# Fitting a nanobody to an HPt domain

The target, an HPt domain-containing protein from Rhodobacterales: MIDWSQVKSLRADVGPEDFDEVVELFLEEVEEVVTRLKQDADVNELENDLHFLKGSAMNLGFSEFSALCQDGELRAAEGRGDEINLSKVVECYAVSKKAFVTDLPQVLH

The starting nanobody: QLQLVESGGGLVQAGGSMRLSCAASRNSGILAKGWHRQAPGKQRELVAKIFVSRTDYADSVKGRFTISRDNTKNTVYLQMNSLKVEDTAVYYCAAQLTSDLGFYWGQGTQVTVSS

Structure prediction before any mutation:
Amino acid sequence: MIDWSQVKSLRADVGPEDFDEVVELFLEEVEEVVTRLKQDADVNELENDLHFLKGSAMNLGFSEFSALCQDGELRAAEGRGDEINLSKVVECYAVSKKAFVTDLPQVLH
Amino acid sequence: QLQLVESGGGLVQAGGSMRLSCAASRNSGILAKGWHRQAPGKQRELVAKIFVSRTDYADSVKGRFTISRDNTKNTVYLQMNSLKVEDTAVYYCAAQLTSDLGFYWGQGTQVTVSS
């Protein structure tokens, strides 16, 4: 669910001093898009939204969520956006975030 | 996907001031943004950046240059004061996205400081 090797790589890349703020920025940006998908998804932006979520999630180590967003991106790119289970995308994010926040303090020490 | 467009460059006398602007094609997902420059025959070097909540400056420009942003316009600025001939370079806007940690670059704008 969480690729902790990627999380540590991100921390090394941005620096330990900045990591907490980087994580908060990542989550804020991702949640803005996830909230839009939950409440008022724009079919014309769906491919771009899922592309953004895929890349941001991958960099944050949300590997399962990133894979789900990639599948959705591909479906949207093929004009099959109505086949995407957006509720599952939103739920997968929520579960991934909970696991990340719960375990992050122990993983980094 | 992300486009950066610089403006504000040109010719200025030593001791003068100039303000560069960099407009981004989107507002969201930007982790860092800043300015690099490349003088003739030299490597591209960082000038100033905004990273999350911090600003960083190259030693050669501290006290003379100020980076700022206007998130309502998706724009970052470089205020350059007390310009020197050695500040002559092509200035590039750069950004990193949360979704792509590589740098996106603008086309560059020439700044020429005459003695």

Residues are numbered sequentially along each chain, without an antibody scheme. The site is helical. On the target, acidic Glu17, Asp18, Glu21 and Glu29 accompany hydrophobic Val14, Val22, Leu25 and Phe26, while a second stretch supplies Phe52, Gly55, Ser56 and Asn59. The binder's CDR1 and CDR2 loops meet the first stretch, and CDR3 reaches the second. Every gain, loss or lack of change described here is estimated by computation rather than measured, as is every structure.

## Trial 1

Q: Binder Lys33 in CDR1 and Asp56 in CDR2 make no lasting contact with the target. What happens with Lys33Met and Asp56Tyr?

A: The modelled interaction gets stronger, and this variant becomes the incumbent, the design on which further mutations are made. Tyr56 hydrogen-bonds to target Asp18, and binder Val52 gains contact with target Val22. The new bond may help, as may removing a negative charge near an acidic surface, but neither mutation is tested alone.

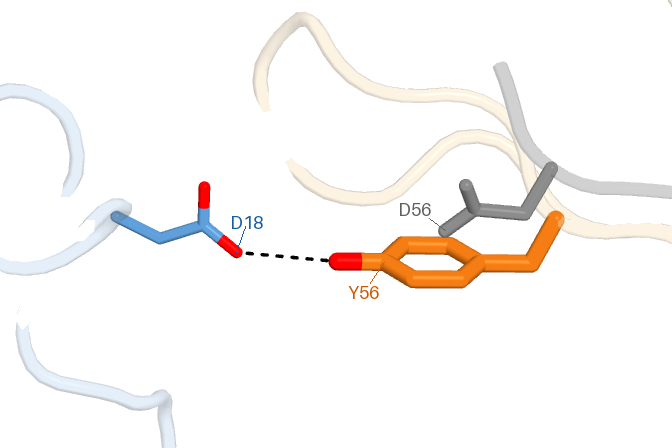
Asp56Tyr beside target Asp18, with the old side chain gray, the new one orange and the target residue blue. The close-ups each come from a single predicted structure, whose polar contacts are dashed; some don't hold up in repeat predictions, and the text doesn't count them.

## Trial 2

Q: In CDR1, Ser28 grazes target Glu29 and Ile30 grazes target Leu25. In CDR3, Ser99 rests against target Phe52 and Gly55 and makes a backbone hydrogen bond to target Ser56. How do Ser28Thr, Ile30Val and Ser99Ala fare?

A: The combination is computed to be highly unfavorable. The variant cannot be placed reliably on the target, so its contacts offer no explanation. Mutations that look conservative can evidently be costly together.

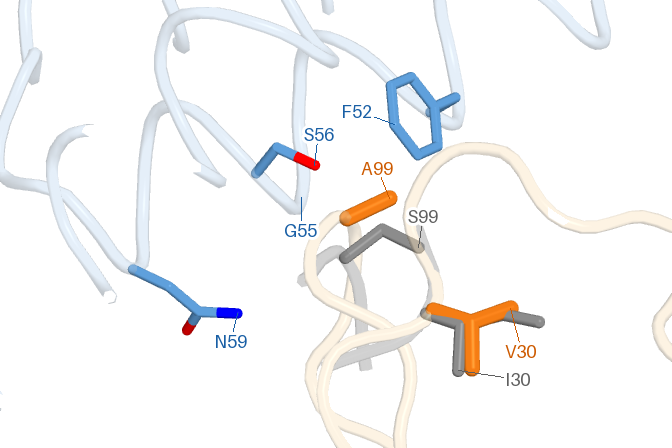
Ser99Ala and Ile30Val, laid onto the earlier design's pose, with target Phe52, Gly55, Ser56 and Asn59.

## Trial 3

Q: Thr98 in CDR3 touches target Leu25 and Phe26, hydrogen-bonds to target Ser56 and makes a backbone hydrogen bond to target Asn59. What does Thr98Phe do?

A: It is expected to reduce affinity sharply, and no dependable binding arrangement emerges. Threonine offers both a methyl group and a hydroxyl in little space. Phenylalanine lacks the hydroxyl and probably crowds this part of the site.

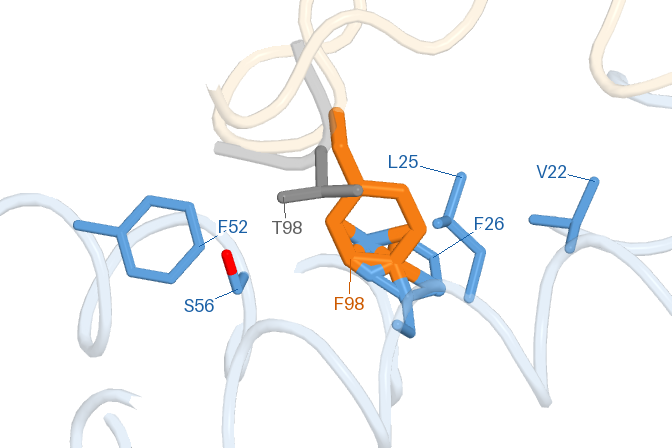
Thr98Phe among target Val22, Leu25, Phe26, Phe52 and Ser56.

## Trial 4

Q: Arg54 in CDR2 forms salt bridges with target Glu17 and Asp18. In CDR3, Ser99 meets target Phe52, Gly55 and Ser56, while Asp100 brushes target Asn59. What follows from Arg54Ser, Ser99Asn and Asp100Thr?

A: The modelled interaction gets much weaker, and the binder's position becomes uncertain. Serine cannot replace arginine's salt bridges, which plausibly contributes, although the CDR3 mutations may share the cost.

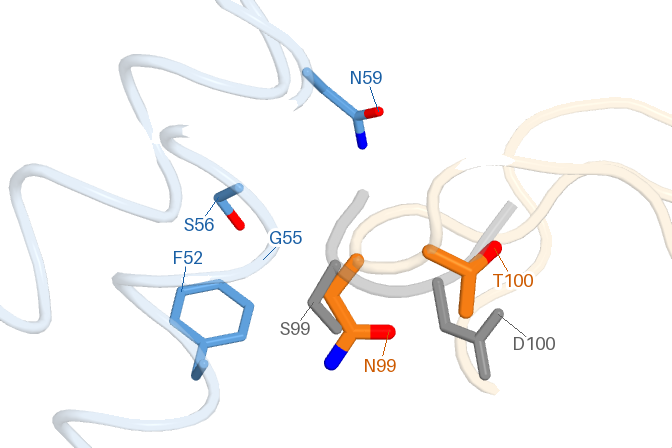
Ser99Asn and Asp100Thr with target Phe52, Gly55, Ser56 and Asn59.

## Trial 5

Q: Binder Arg54 and Ser99 start with those same contacts, and Asn27 in CDR1 has no steady partner. What about Asn27Arg, Arg54His and Ser99Asn?

A: This set is predicted to be damaging. Arg27 finds no partner either. His54 touches target Glu17 and Asp18 and hydrogen-bonds to the latter, but the salt bridges are gone. Asn99 lies against target Phe52, Gly55 and Ser56 without the backbone hydrogen bond. Either loss could account for the decline.

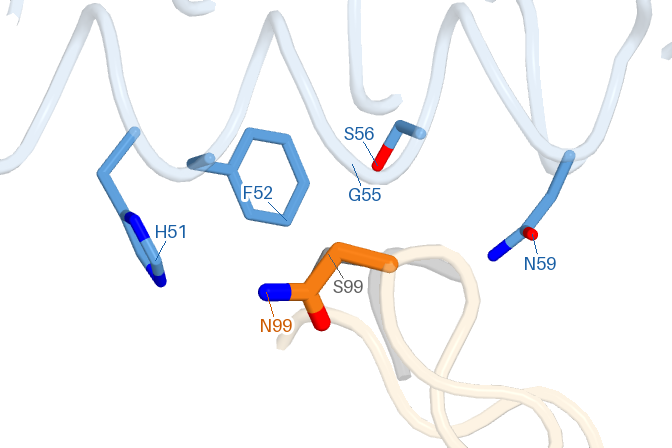
Ser99Asn with target His51, Phe52, Gly55, Ser56 and Asn59.

## Trial 6

Q: Binder Ser99 sits against target Phe52 and Gly55, with its backbone bond to target Ser56. What is the effect of Ser99Pro alone?

A: A large loss of affinity is predicted, with no trustworthy placement of the binder. Proline restricts the backbone and has neither an amide hydrogen nor a hydroxyl, so it may disrupt the loop's fit against the helix.

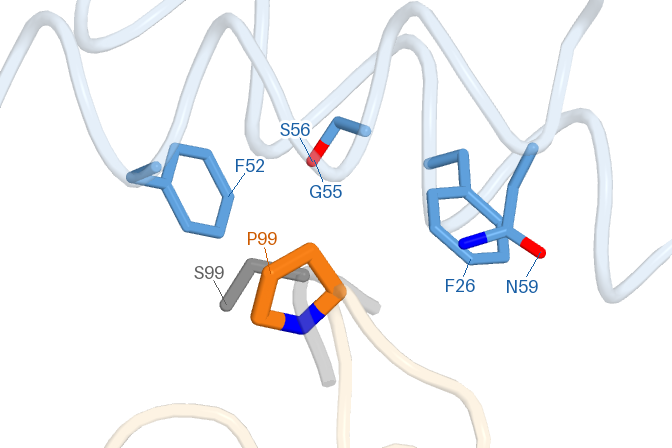
Ser99Pro with target Phe26, Phe52, Gly55, Ser56 and Asn59.

## Trial 7

Q: In CDR2, Phe51 covers target Val14, Asp18 and Val22, and Tyr56 hydrogen-bonds to target Asp18. Binder Asn27 makes no lasting contact. Where do Asn27His, Phe51Ile and Tyr56Thr lead?

A: Together they are computed to be favorable, and all three pass into the new incumbent. Ile51 touches only target Val22, while His27 and Thr56 have no steady partners. These sparser contacts do not explain the gain, but they suggest that the aromatic ring at binder position 51 and the tyrosine's hydrogen bond are dispensable.

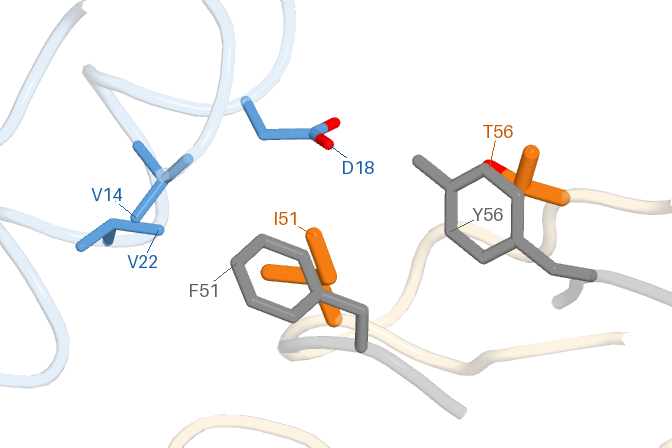
Phe51Ile and Tyr56Thr with target Val14, Asp18 and Val22.

## Trial 8

Q: Binder Arg54 lies along target Glu17 and Asp18, forming salt bridges with both. How does Arg54Met compare?

A: The modelled interaction gets weaker. Met54 still reaches the target, at Asp18 and Glu21, but forms no salt bridge. Since methionine is also long and flexible, the missing positive charge is the likely cause.

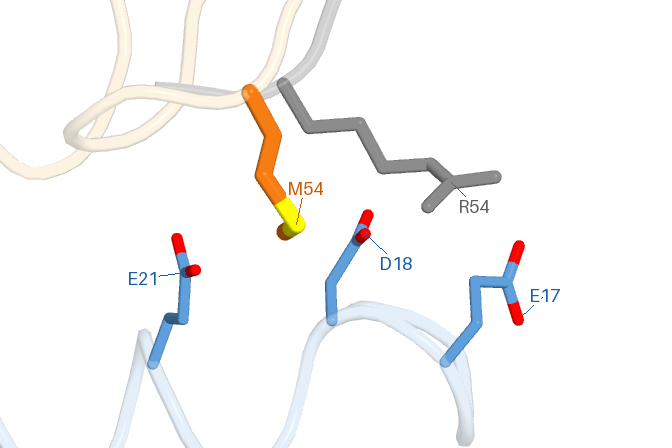
Arg54Met with target Glu17, Asp18 and Glu21.

## Trial 9

Q: Leu31 in CDR1 leans on target Val22, and Asp100 in CDR3 only skims target Asn59. What comes of Leu31Ile and Asp100Ile?

A: The pair is predicted to be severely damaging, leaving the geometry of the complex unresolved. Isoleucine branches close to the backbone and might fit poorly in either loop, but the two effects cannot be separated.

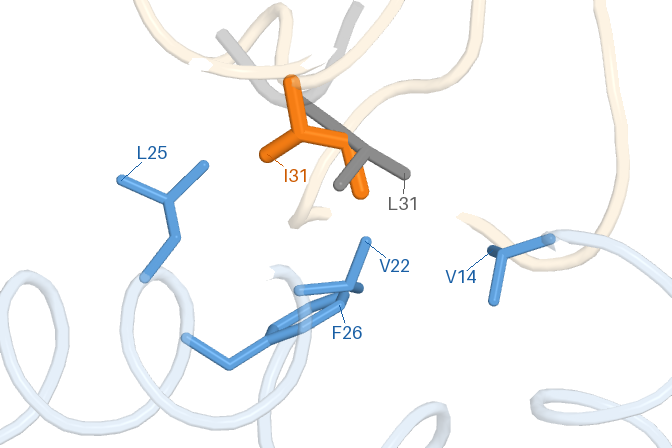
Leu31Ile with target Val14, Val22, Leu25 and Phe26.

## Trial 10

Q: Binder Leu31 touches target Val22, Arg54 pairs with target Glu17 and Asp18, and Ser99 meets target Phe52, Gly55 and Ser56. What if Leu31Ile, Arg54Lys and Ser99Arg come together?

A: They are expected to reduce affinity greatly, and the binder has no reliable placement. Lysine preserves the charge, so suspicion falls more naturally on bulky Arg99 or on Ile31, which also appears in trial 9. None of the three is isolated, however.

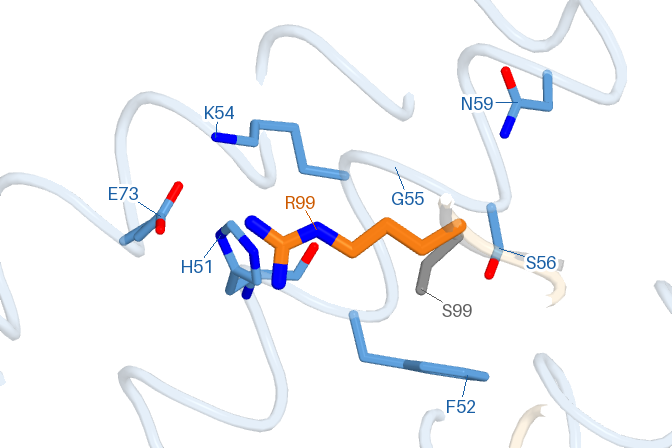
Ser99Arg, laid onto the earlier design's pose, with target residues including Phe52, Gly55, Ser56 and Asn59.

## Trial 11

Q: Ser99Gly removes the binder side chain beside target Phe52, Gly55 and Ser56. How does the design respond?

A: The modelled interaction gets far weaker, with no clear bound arrangement. Excess bulk cannot be the reason here. Glycine may leave the loop too flexible, or give up close contact that serine supplies.

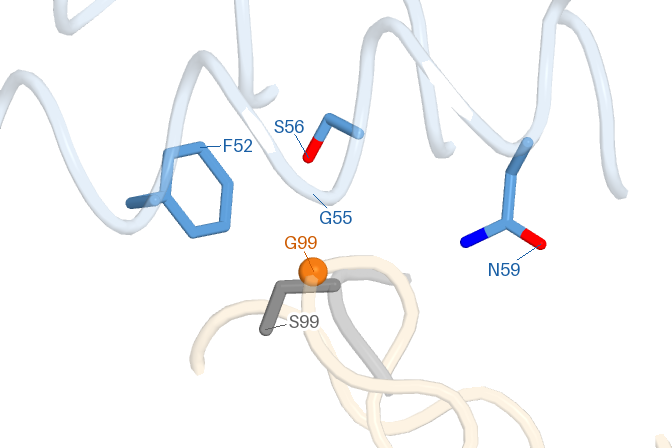
Ser99Gly with target Phe52, Gly55, Ser56 and Asn59.

## Trial 12

Q: Ser99Gln puts a longer polar side chain where the binder's serine meets those same target residues. What is the result?

A: It is computed to be unfavorable. Gln99 keeps contact with target Phe52 and Gly55 and makes backbone hydrogen bonds to target Ser56 and Asn59, but binder Thr98 loses contact with target Leu25. Accommodating glutamine may shift the loop enough to outweigh the added bond.

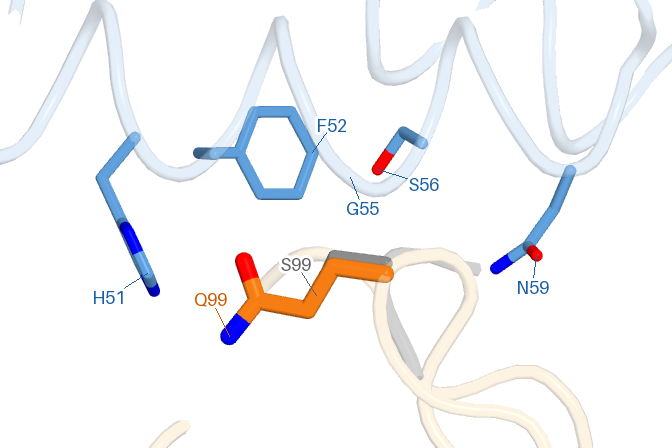
Ser99Gln with target His51, Phe52, Gly55, Ser56 and Asn59.

## Trial 13

Q: Ile51 in CDR2 touches target Val22. What happens when Ile51Leu moves the side chain's branch point outward?

A: The mutation is expected to enhance affinity and joins the incumbent. Leu51 reaches target Asp18 as well as Val22. Binder Leu31 gains contact with target Phe26, and binder Ser53 adds a backbone hydrogen bond to target Glu21, though Arg54 no longer lies against target Glu17. Leucine's shape seems to let the neighboring loops settle more closely.

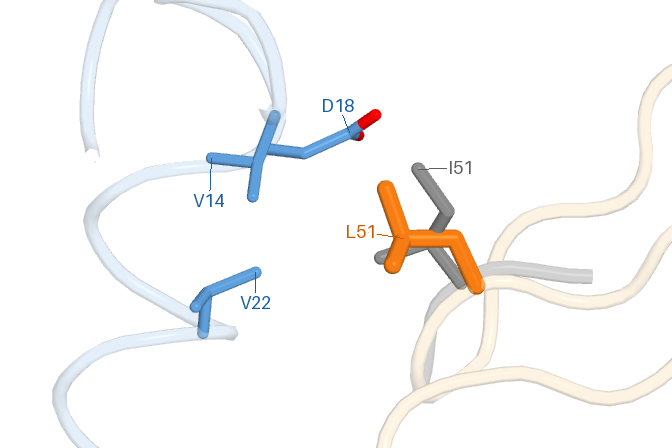
Ile51Leu with target Val14, Asp18 and Val22.

## Trial 14

Q: Val52 in CDR2 nestles against target Glu21, Val22 and Leu25. What does the extra carbon of Val52Leu bring?

A: The change is predicted to be very damaging. Leu52 touches the same residues, but binder Leu51 loses target Val22, and binder Ser53 loses its hydrogen bonds to target Glu21. The longer side chain probably props its neighbors away from the helix.

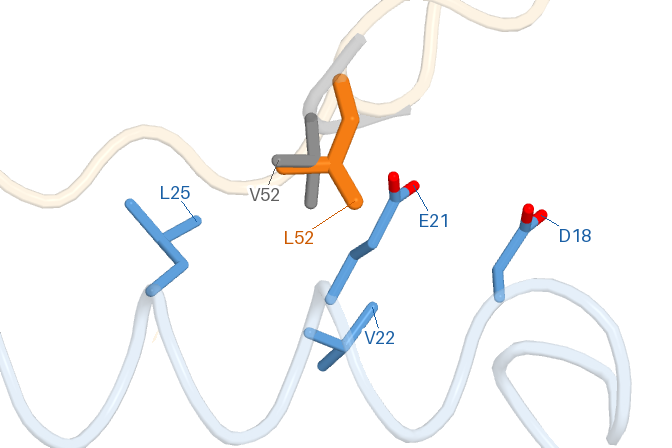
Val52Leu with target Asp18, Glu21, Val22 and Leu25.

## Trial 15

Q: Binder Ser99 still contacts target Phe52 and Gly55, with a backbone bond to target Ser56. How does Ser99Val fare?

A: Valine is computed to be strongly unfavorable. It retains only the contact with target Gly55, and binder Ser53 loses its backbone bond to target Glu21. A branched, nonpolar side chain appears to fit badly here, with effects that reach CDR2.

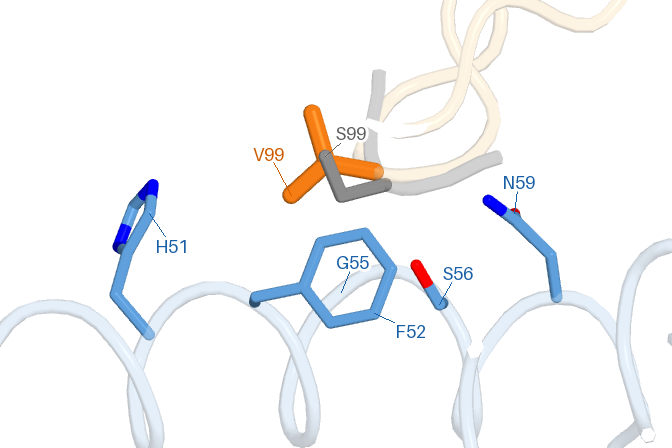
Ser99Val with target His51, Phe52, Gly55, Ser56 and Asn59.

## Trial 16

Q: Thr55 in CDR2 has no steady contact with the target. What does Thr55Ile change?

A: It is predicted to be tolerated, performing about as well as the incumbent, which stays. Ile55 also makes no lasting contact, probably explaining why the swap matters so little.

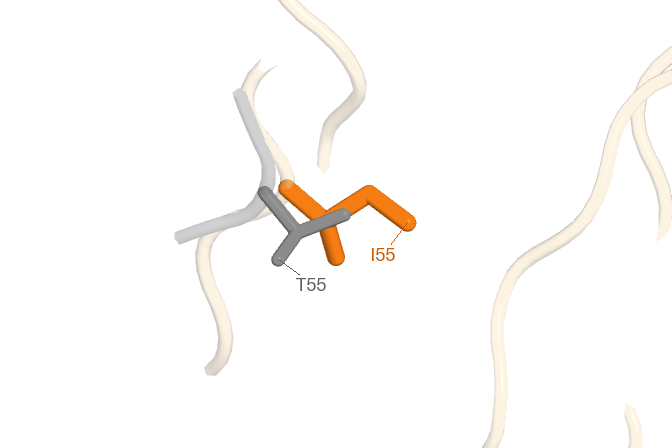
Thr55Ile, with no target residue close enough to draw.

## What this target wants

The best design overall comes from trial 13: QLQLVESGGGLVQAGGSMRLSCAASRHSGILAMGWHRQAPGKQRELVAKILVSRTTYADSVKGRFTISRDNTKNTVYLQMNSLKVEDTAVYYCAAQLTSDLGFYWGQGTQVTVSS

It differs from the start by Asn27His, Lys33Met, Phe51Leu and Asp56Thr. Its modelled interaction is far stronger, although confidence in the predicted interface is only moderate.

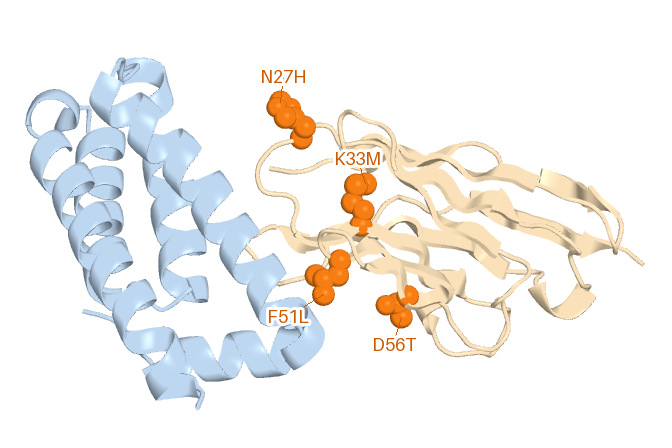
The final complex, with the target pale blue, the binder pale orange and side chains that differ from the start as orange spheres.

In CDR2, the predictions favor precise hydrophobic shapes over target Val22: leucine at binder position 51 and the smaller valine at 52. Beside them, binder Ser53 hydrogen-bonds to target Glu21, and positively charged Arg54 pairs with target Asp18. In CDR1, Leu31 covers target Val22 and Phe26, while Gly29 makes a backbone bond to target Glu29.

In CDR3, they favor small hydroxyl-bearing residues: Thr98 between target Leu25, Phe26 and Ser56, and Ser99 against target Phe52 and Gly55. Every variant that replaces Ser99 is predicted to bind less well. Binder Leu101 adds contact with target Asn59 but, like Gly29 and Ser53, is never varied.

The predictions argue against aromatic bulk at binder position 98, a longer side chain at 52, loss of charge at 54 and replacement of Ser99. Isoleucine at 31 is suspect, though it appears only in combinations. Binder positions 27, 33, 55 and 56 make no steady contact in the best design and appear to allow more freedom.